Target, a CGNR zinc finger domain-containing protein from Actinomycetes: MFTVPLLDLSCLVEFVNEYADRPRAVADEQAAPYPDASELLAWPGGFPEHTLADLAGVANAIYGVFSSAGEGRALDELNVVLRSTGPTPVATESGLRWTVDRPEGVLPAALATCVLDWLLNHGQARIGTCGASHCVDVYADASPAGRRVFCSSTCLNRHKVAAHRRRRSRSREQPG

Starting design, a 67-residue minibinder: SKYEIPPAKLARLSPNAKAVYRFYRQFRGDKDATIAAIRRYRAENGRPPLSYNRKERLYKRIRRQAQ

Computed backbone of the complex, before any changes:
């Protein structure tokens, strides 16, 4: 039995955006070295032994949870990861904790239970992939309004400028 | 200078991270200037802009390694 650590969702988002195939492809970094996953996740204690392929694989699975939110399927995709790792809930004086039966399940379960806890507190309408052109980063929106569709205000502003330019170009291409 | 990263760590940087490192040194650690320069770098190479979150993560990673 292996204890699954609690992760911050912000660290999880950073890890996914650095390790998942789609964000890396958009950044032209598909062949680039990966940053240290233990550092990105702020992993407590010893980081489990994984290949880079294992890390990319779990990042892609979690990416799928975020990318499925717009279709209302985030929980379905999350359940695939949860079922594959089999985390068992444990009641403790400080709250809910999780365990897995195998050491190789600790990392995937830490990611999946982090997303599960966050979604139970905030809802799947608050996660997604960025709506800006040329950006595919995942995001989680803890803001009071909860209406974010871009990973940052910079991506939102870039989208607004591009859309404005396209409207002006269409107007000039279709003289009345 | 004091904005330098050890050579062993430089070899492990992605191309985008290396670009961030160059501008980080050029602008003496100024975050806004470094991030703005990355936008220009991507455009000059005919590539789509990086997300702000990715640029900020690269900047923070470089700053941490230069300490």
């Amino acid at each position: 039995m292996f204890t699954v650590p609690l992760l911050d969702l912000s660290c999880l988002v950073e890890f996914v955006n650095e390790y998942a195939d789609r964000p890396r492809a958009v950044a032209d970094e598909q062949a680039a070295p990966y940053p240290d996953a233990s550092e990105l996740l702020a992993w407590p204690g010893g980081f489990p032994e994984h290949t880079l392929a294992d890390l990319a694989g779990v990042a892609n699975a979690i990416y799928g949870v975020f990318s499925s939110a717009g279709e209302g399927r985030a929980l379905d995709e999350l359940n695939v990861v949860l079922r594959s790792t089999g985390p068992t809930p444990v009641a403790t004086e400080s709250g809910l904790r999780w365990t897995v039966d195998r050491p190789e399940g600790v990392l995937p379960a830490a990611l999946a239970t982090c997303v599960l806890d966050w979604l139970l507190n905030h809802g799947q309408a608050r996660i997604g992939t960025c709506g800006a052109s040329h950006c595919v980063d995942v995001y989680a929106d803890a803001s009071p309004a909860g209406r974010r569709v871009f990973c940052s205000s910079t991506c939102l502003n870039r989208h607004k400028v591009a859309a404005h330019r396209r409207r002006r170009s269409r107007s000039r291409e279709q003289p009345g | 200078s004091k904005y330098e990263i050890p050579p062993a760590k430089l070899a492990r940087l992605s191309p985008n991270a290396k670009a961030v490192y160059r501008f980080y040194r050029q602008f003496r650690g100024d975050k806004d200037a470094t991030i703005a320069a990355i936008r220009r770098y991507r455009a000059e190479n005919g590539r789509p802009p990086l997300s702000y979150n990715r640029k900020e993560r690269l900047y923070k990673r470089i700053r941490r390694q230069a300490q």

The site had two main parts. One was an acidic stretch of the target's helices and loops, including E14, E18, D28, E29, D36 and E39, with V26, A27 and P35 offering nonpolar surface. The other lay around H134, C135, D137 and the run from C151 to R158. The binder met them with S14 and N16 at the start of helix 2, R42 in helix 3, a loop from R47 to S51, and helix 4, which began at residue 52. Every structure and outcome here came from a computational prediction, and none was measured in the lab.

The first design carried Y52→P, and predicted affinity increased. At the start of the binder's helix 4, Y52 had rested against the target's T154, and proline kept that contact while also reaching S152. Proline is well tolerated at the beginning of a helix, so it may have steadied the junction with the loop. Elsewhere, the binder's P48 and R57 picked up packing against the target's V26 and L40, respectively. There were costs too: binder R61 lost its salt bridge to target E18, and binder R54 came close to the like-charged target R24. This design became the current lead.

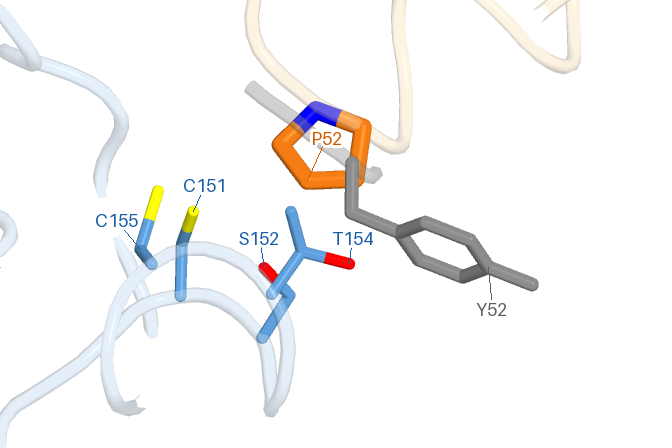
Y52→P beside the target's S152, T154 and C155, with the old side chain in gray, the new one in orange and target residues in blue. Each close-up shows one of several predicted models, with close polar atoms joined by dashes; only those that persist from model to model count as bonds in the text.

With R57→Q, predicted affinity decreased sharply. In the current lead, R57 on helix 4 formed a salt bridge with the target's E14 and lay against E18 and L40. Glutamine can hydrogen bond, but it is shorter and uncharged, which probably made it a poor partner for this acidic surface. The variant could not be placed on the target with confidence.

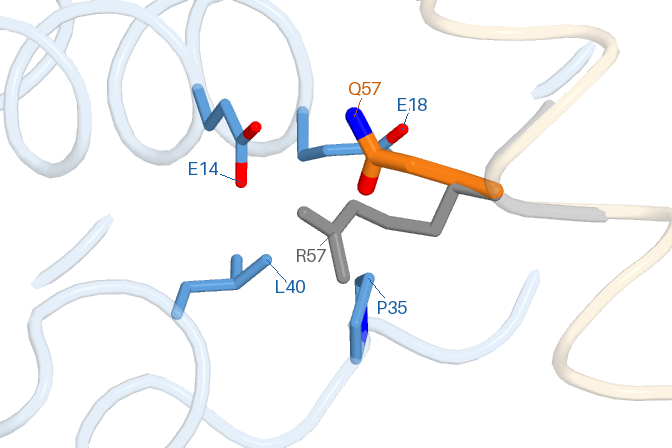
R57→Q overlaid on the earlier pose, with the target's E14, E18, P35 and L40.

R64→I also brought a large decrease in predicted affinity. R64, near the far end of helix 4, had been paired with the target's E39. A short, branched hydrocarbon has nothing to offer a carboxylate, so losing that salt bridge was a likely reason why no reliable complex emerged.

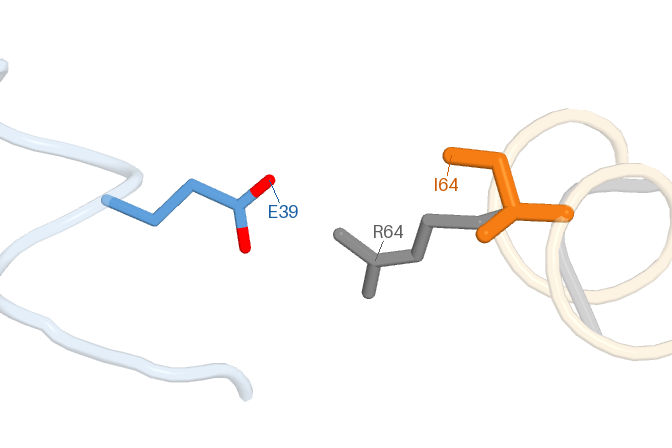
R64→I overlaid on the earlier pose, next to the target's E39.

Predicted affinity decreased steeply with N16→Y. From helix 2, the binder's N16 had hydrogen bonded to both the backbone of target A27 and to E29, while also sitting against E29. A compact amide suits such close polar contacts, and the much larger tyrosine presumably could not reproduce their geometry. The binding mode was left uncertain.

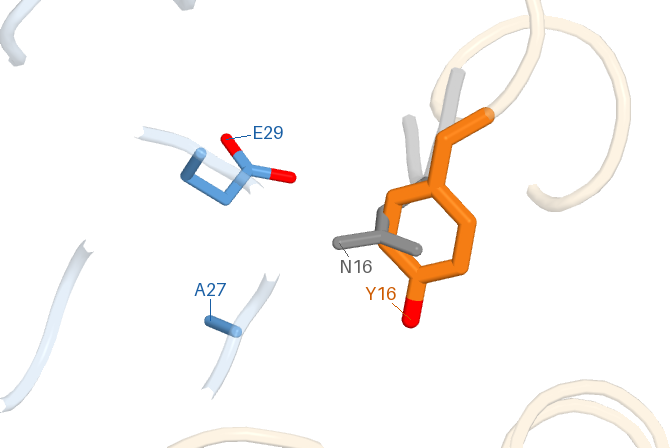
N16→Y overlaid on the earlier pose, with the target's A27 and E29.

The next design had R61→K, and its predicted affinity decreased greatly, with no dependable placement on the target. The contacts did not explain this well. In the current lead, R61 on helix 4 only grazed the target's E18 and P35, and lysine preserved the charge. Arginine's extra reach may have mattered, but that was only a guess.

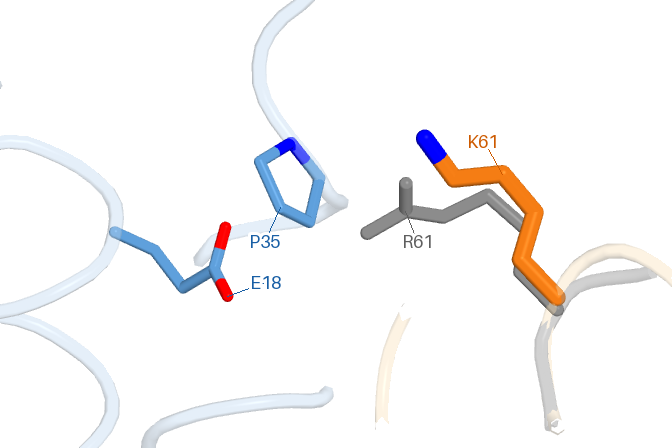
R61→K overlaid on the earlier pose, near the target's E18 and P35.

R47→E caused a large decrease in predicted affinity. R47, in the binder loop leading to helix 4, had formed a salt bridge with the target's D28. Reversing the charge would put one carboxylate near another, so repulsion seemed a plausible cause. The prediction did not settle on a bound arrangement.

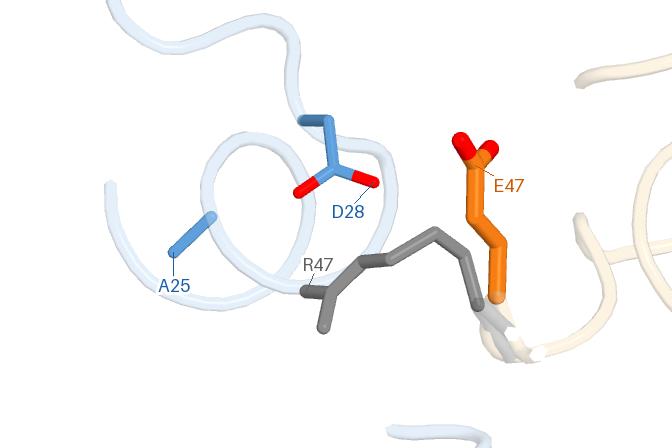
R47→E overlaid on the earlier pose, with the target's A25 and D28.

At the same position, R47→L decreased predicted affinity heavily as well, again without a trustworthy complex. Leucine brought no negative charge, so repulsion could not account for both results. What the two mutations shared was the removal of the positive partner for the target's D28, which suggested that the salt bridge itself was needed.

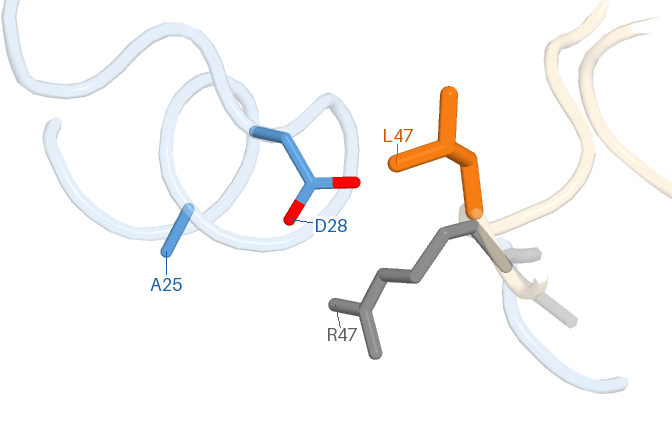
R47→L overlaid on the earlier pose, with the target's A25 and D28.

With R54→K, predicted affinity increased greatly. R54 on helix 4 had paired with the target's E18, hydrogen bonded to the backbone of N17 and leaned on A27, but it also sat close to the target's positive R24. Lysine formed salt bridges with E18 and E29 and no longer had that unfavorable neighbor. Its smaller charged tip may have fitted better between the acids.

The whole binder shifted too, so the gain may not have been purely local. Its S51 now packed against the target's C135, its N53 against C151, and its R57 made a salt bridge to D137. In exchange, binder R42 and P48 gave up their contacts with target V26, and binder N16 stopped packing against E29. This became the current lead, carrying both P52 and K54.

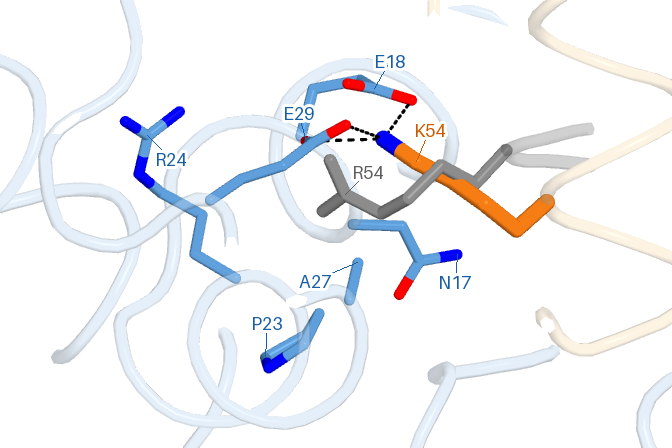
R54→K among the target's N17, E18, R24, A27 and E29.

A large decrease in predicted affinity followed L50→R. The binder's loop residue L50 had rested on the target's A27, a small nonpolar contact well suited to leucine. Arginine put a longer, charged side chain in its place, perhaps uncomfortably near the target's R158. With no credible bound structure, that explanation stayed tentative.

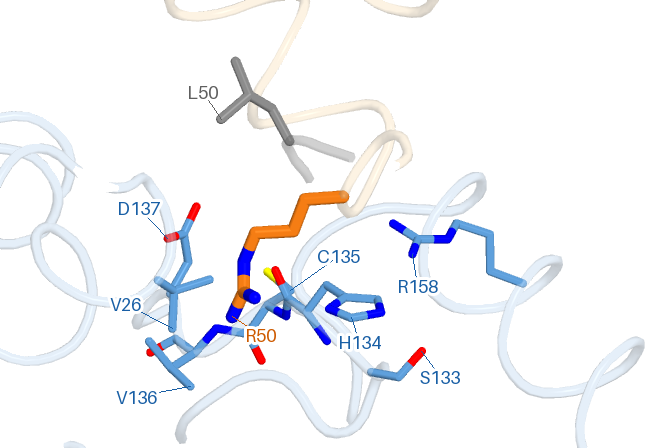
L50→R overlaid on the earlier pose, with the target's V26, H134, C135, D137 and R158.

P52→W left predicted affinity essentially unchanged. In the shifted pose, P52 lay against the target's T154, C155 and R158. Tryptophan kept T154 and R158 but lost C155, while the binder's P49 gained packing against target H134. The position evidently had room for a large ring, with no net benefit from it, and the current lead kept proline.

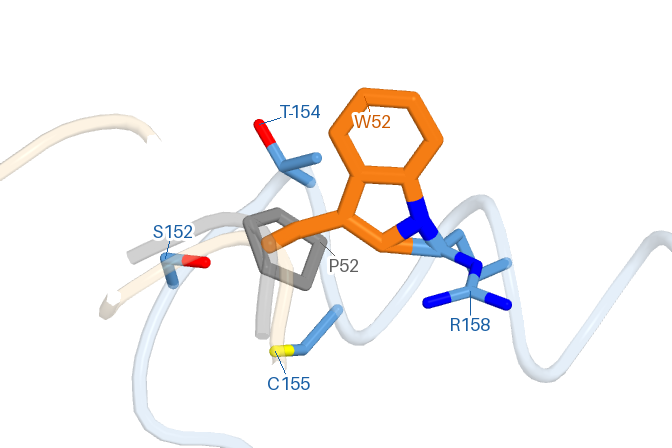
P52→W against the target's S152, T154, C155 and R158.

For R61→N, predicted affinity decreased substantially and the binder's position became uncertain. By now R61 had regained its salt bridge with the target's E18 and was packed against P35. The short, neutral asparagine was unlikely to do either job. Since lysine had also fared badly on the earlier lead, the position seemed to need arginine's length or shape as well as its charge.

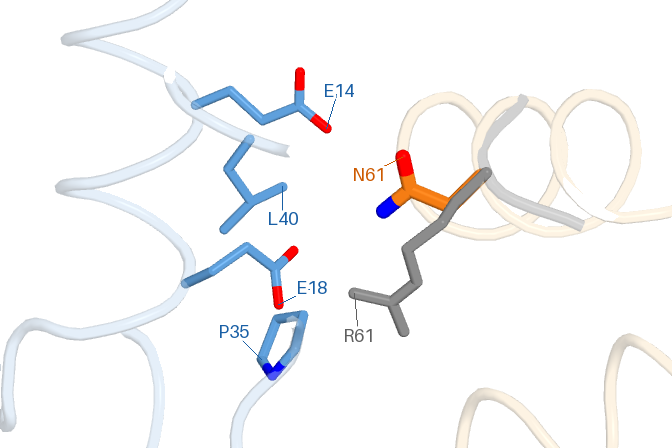
R61→N overlaid on the earlier pose, with the target's E14, E18, P35 and L40.

S51→D decreased predicted affinity by a wide margin. S51, the last loop residue before helix 4, was tucked against the target's C135, and in the starting design it had hydrogen bonded to D137. Aspartate added both bulk and a negative charge near that acid, and either could have been the trouble. No convincing complex was predicted.

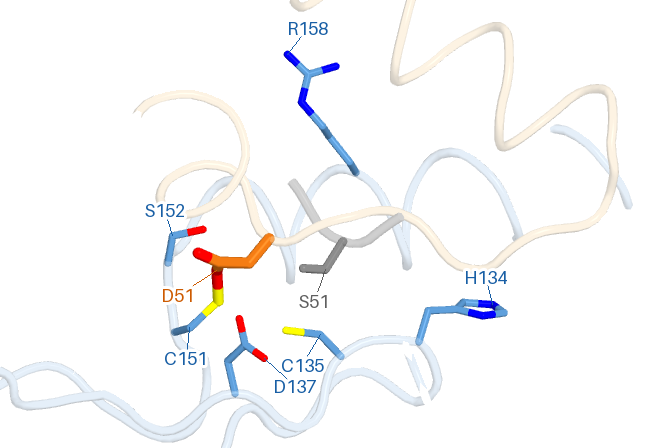
S51→D with the target's H134, C135, D137, C151 and R158.

Predicted affinity decreased with P49→L, plainly though not drastically. The binder's loop residue P49 made only glancing contact with the target's H134 and R158, and leucine did no more than brush V26 and H134. Other changes were more telling: binder R42 lost its salt bridge to target D28, and binder R39 approached the like-charged target R158. New packing of binder N16 on target E29 and a hydrogen bond from binder R57 to the backbone of target N17 did not make up the difference. Proline may have been useful mainly for holding the loop's shape.

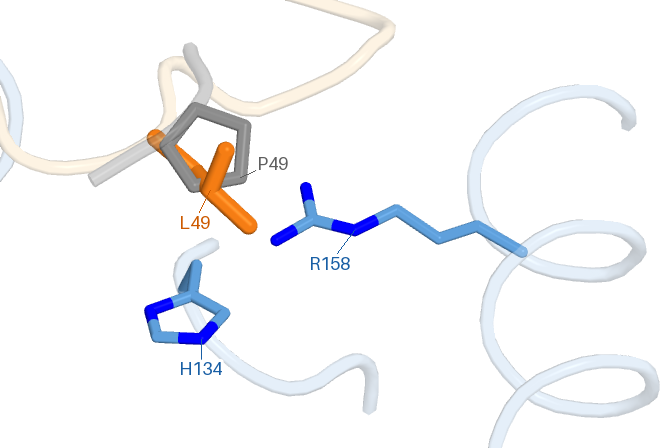
P49→L near the target's H134 and R158.

R12→S made no appreciable difference to predicted affinity. R12 in the binder's helix 1 had formed a salt bridge with the target's D36, whereas serine merely skimmed P33 and Y34. That pairing apparently contributed little, perhaps because it lay at the edge of the interface, where water competes for charged groups. The current lead retained R12.

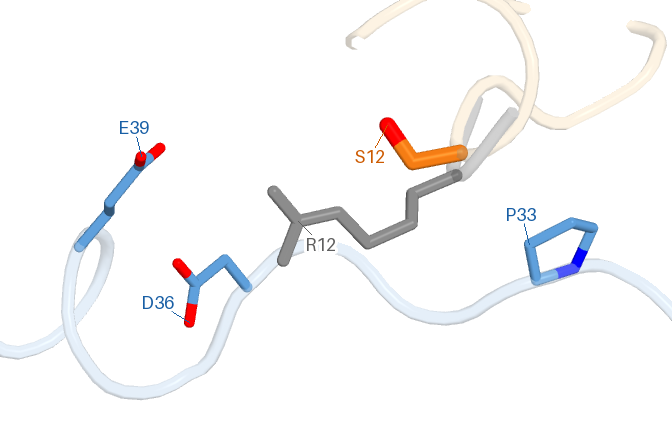
R12→S with the target's P33, D36 and E39.

With R57→K, the decrease in predicted affinity was large. In the current lead, R57 lay against the target's E14 and formed salt bridges with E18 and D137, linking the two parts of the site. Lysine kept the charge but gave no reliable bound structure. Together with the glutamine result, this suggested a need for arginine's long reach and broad guanidinium group, which can engage acids in different directions.

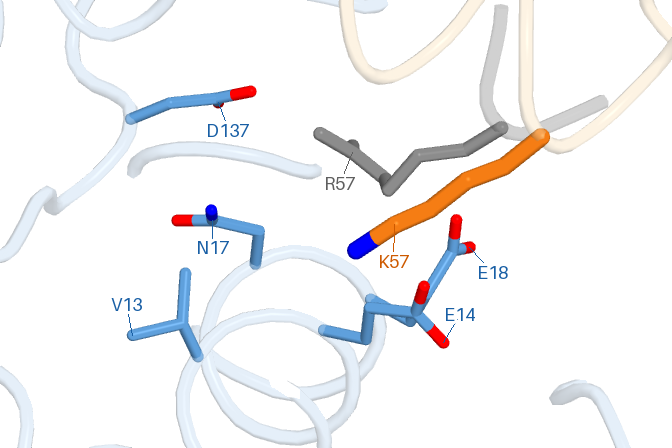
R57→K overlaid on the earlier pose, with the target's E14, N17, E18 and D137.

S51→F led to a steep decrease in predicted affinity. Where serine had nestled against the target's C135, phenylalanine lay against V26 and H134. Meanwhile the binder lost the hydrogen bond from S14 to target E29, the salt bridge from R42 to target D28, and the packing of L50 on target A27. The ring appeared to gain its own contacts by displacing others. Alongside the aspartate result, this pointed to a position with little room for anything larger than serine.

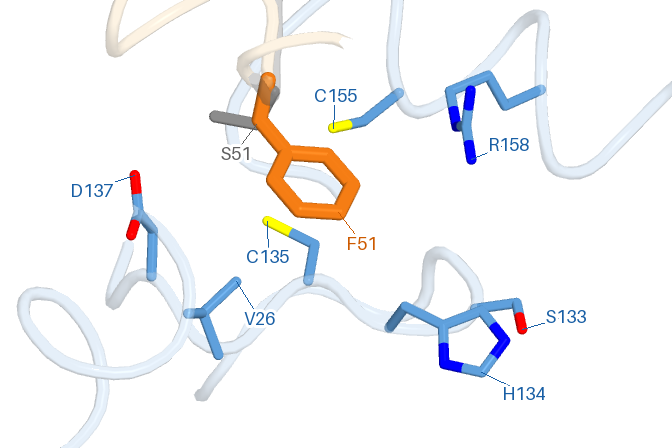
S51→F among the target's V26, H134, C135, D137 and R158.

Q65→Y increased predicted affinity. Near the end of helix 4, Q65 had scarcely reached the target's E39, while tyrosine both hydrogen bonded to it and packed against it. A tyrosine can offer its hydroxyl to a carboxylate and its ring to the rest of the side chain, which likely explained the fit. The binder's K9 also gained a salt bridge to E39. This design became the current lead.

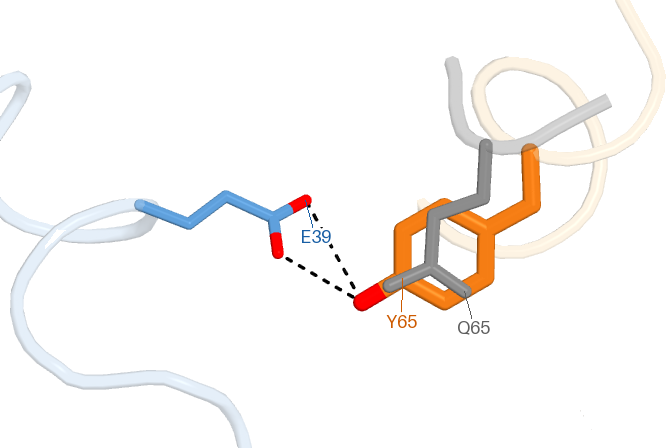
Q65→Y beside the target's E39.

That was the best design overall, combining Y52→P, R54→K and Q65→Y. Its predicted affinity was far higher than the starting design's, and its interface was modelled with confidence.

Final design: SKYEIPPAKLARLSPNAKAVYRFYRQFRGDKDATIAAIRRYRAENGRPPLSPNKKERLYKRIRRYAQ

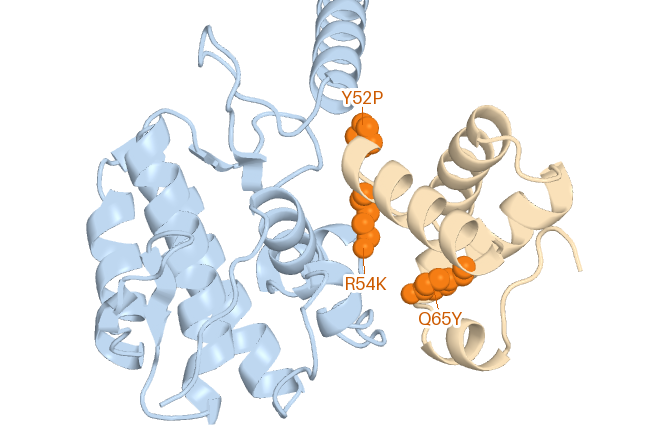
The final complex, with the target in pale blue, the binder in pale orange and the side chains that differ from the start as orange spheres.

Overall, the predictions favored a binder that met this target's acids with well-placed positive side chains, and the choice between arginine and lysine mattered. They favored arginine at binder position 47 for the target's D28, at 57 for E18 and D137, at 61 for E18 and P35, and at 64 for E39. At 54, between the target's E18 and E29 and near its R24, they preferred lysine. The binder's R42 also engaged target A27 and D28, though it was never mutated, while R12 could be spared.

Around those charges, the predictions favored a compact asparagine at binder position 16 for the target's A27 and E29, and a tyrosine at 65 for E39. In the loop they favored proline at 49, leucine at 50 against the target's A27, and a small serine at 51 against C135. At 52, proline improved on tyrosine, and tryptophan later did about as well. The changes to avoid, by these predictions, were neutralizing or reversing the key arginines, assuming lysine could stand in at 57 or 61, putting bulk at 16 or 51, and introducing charge at 50 or 51.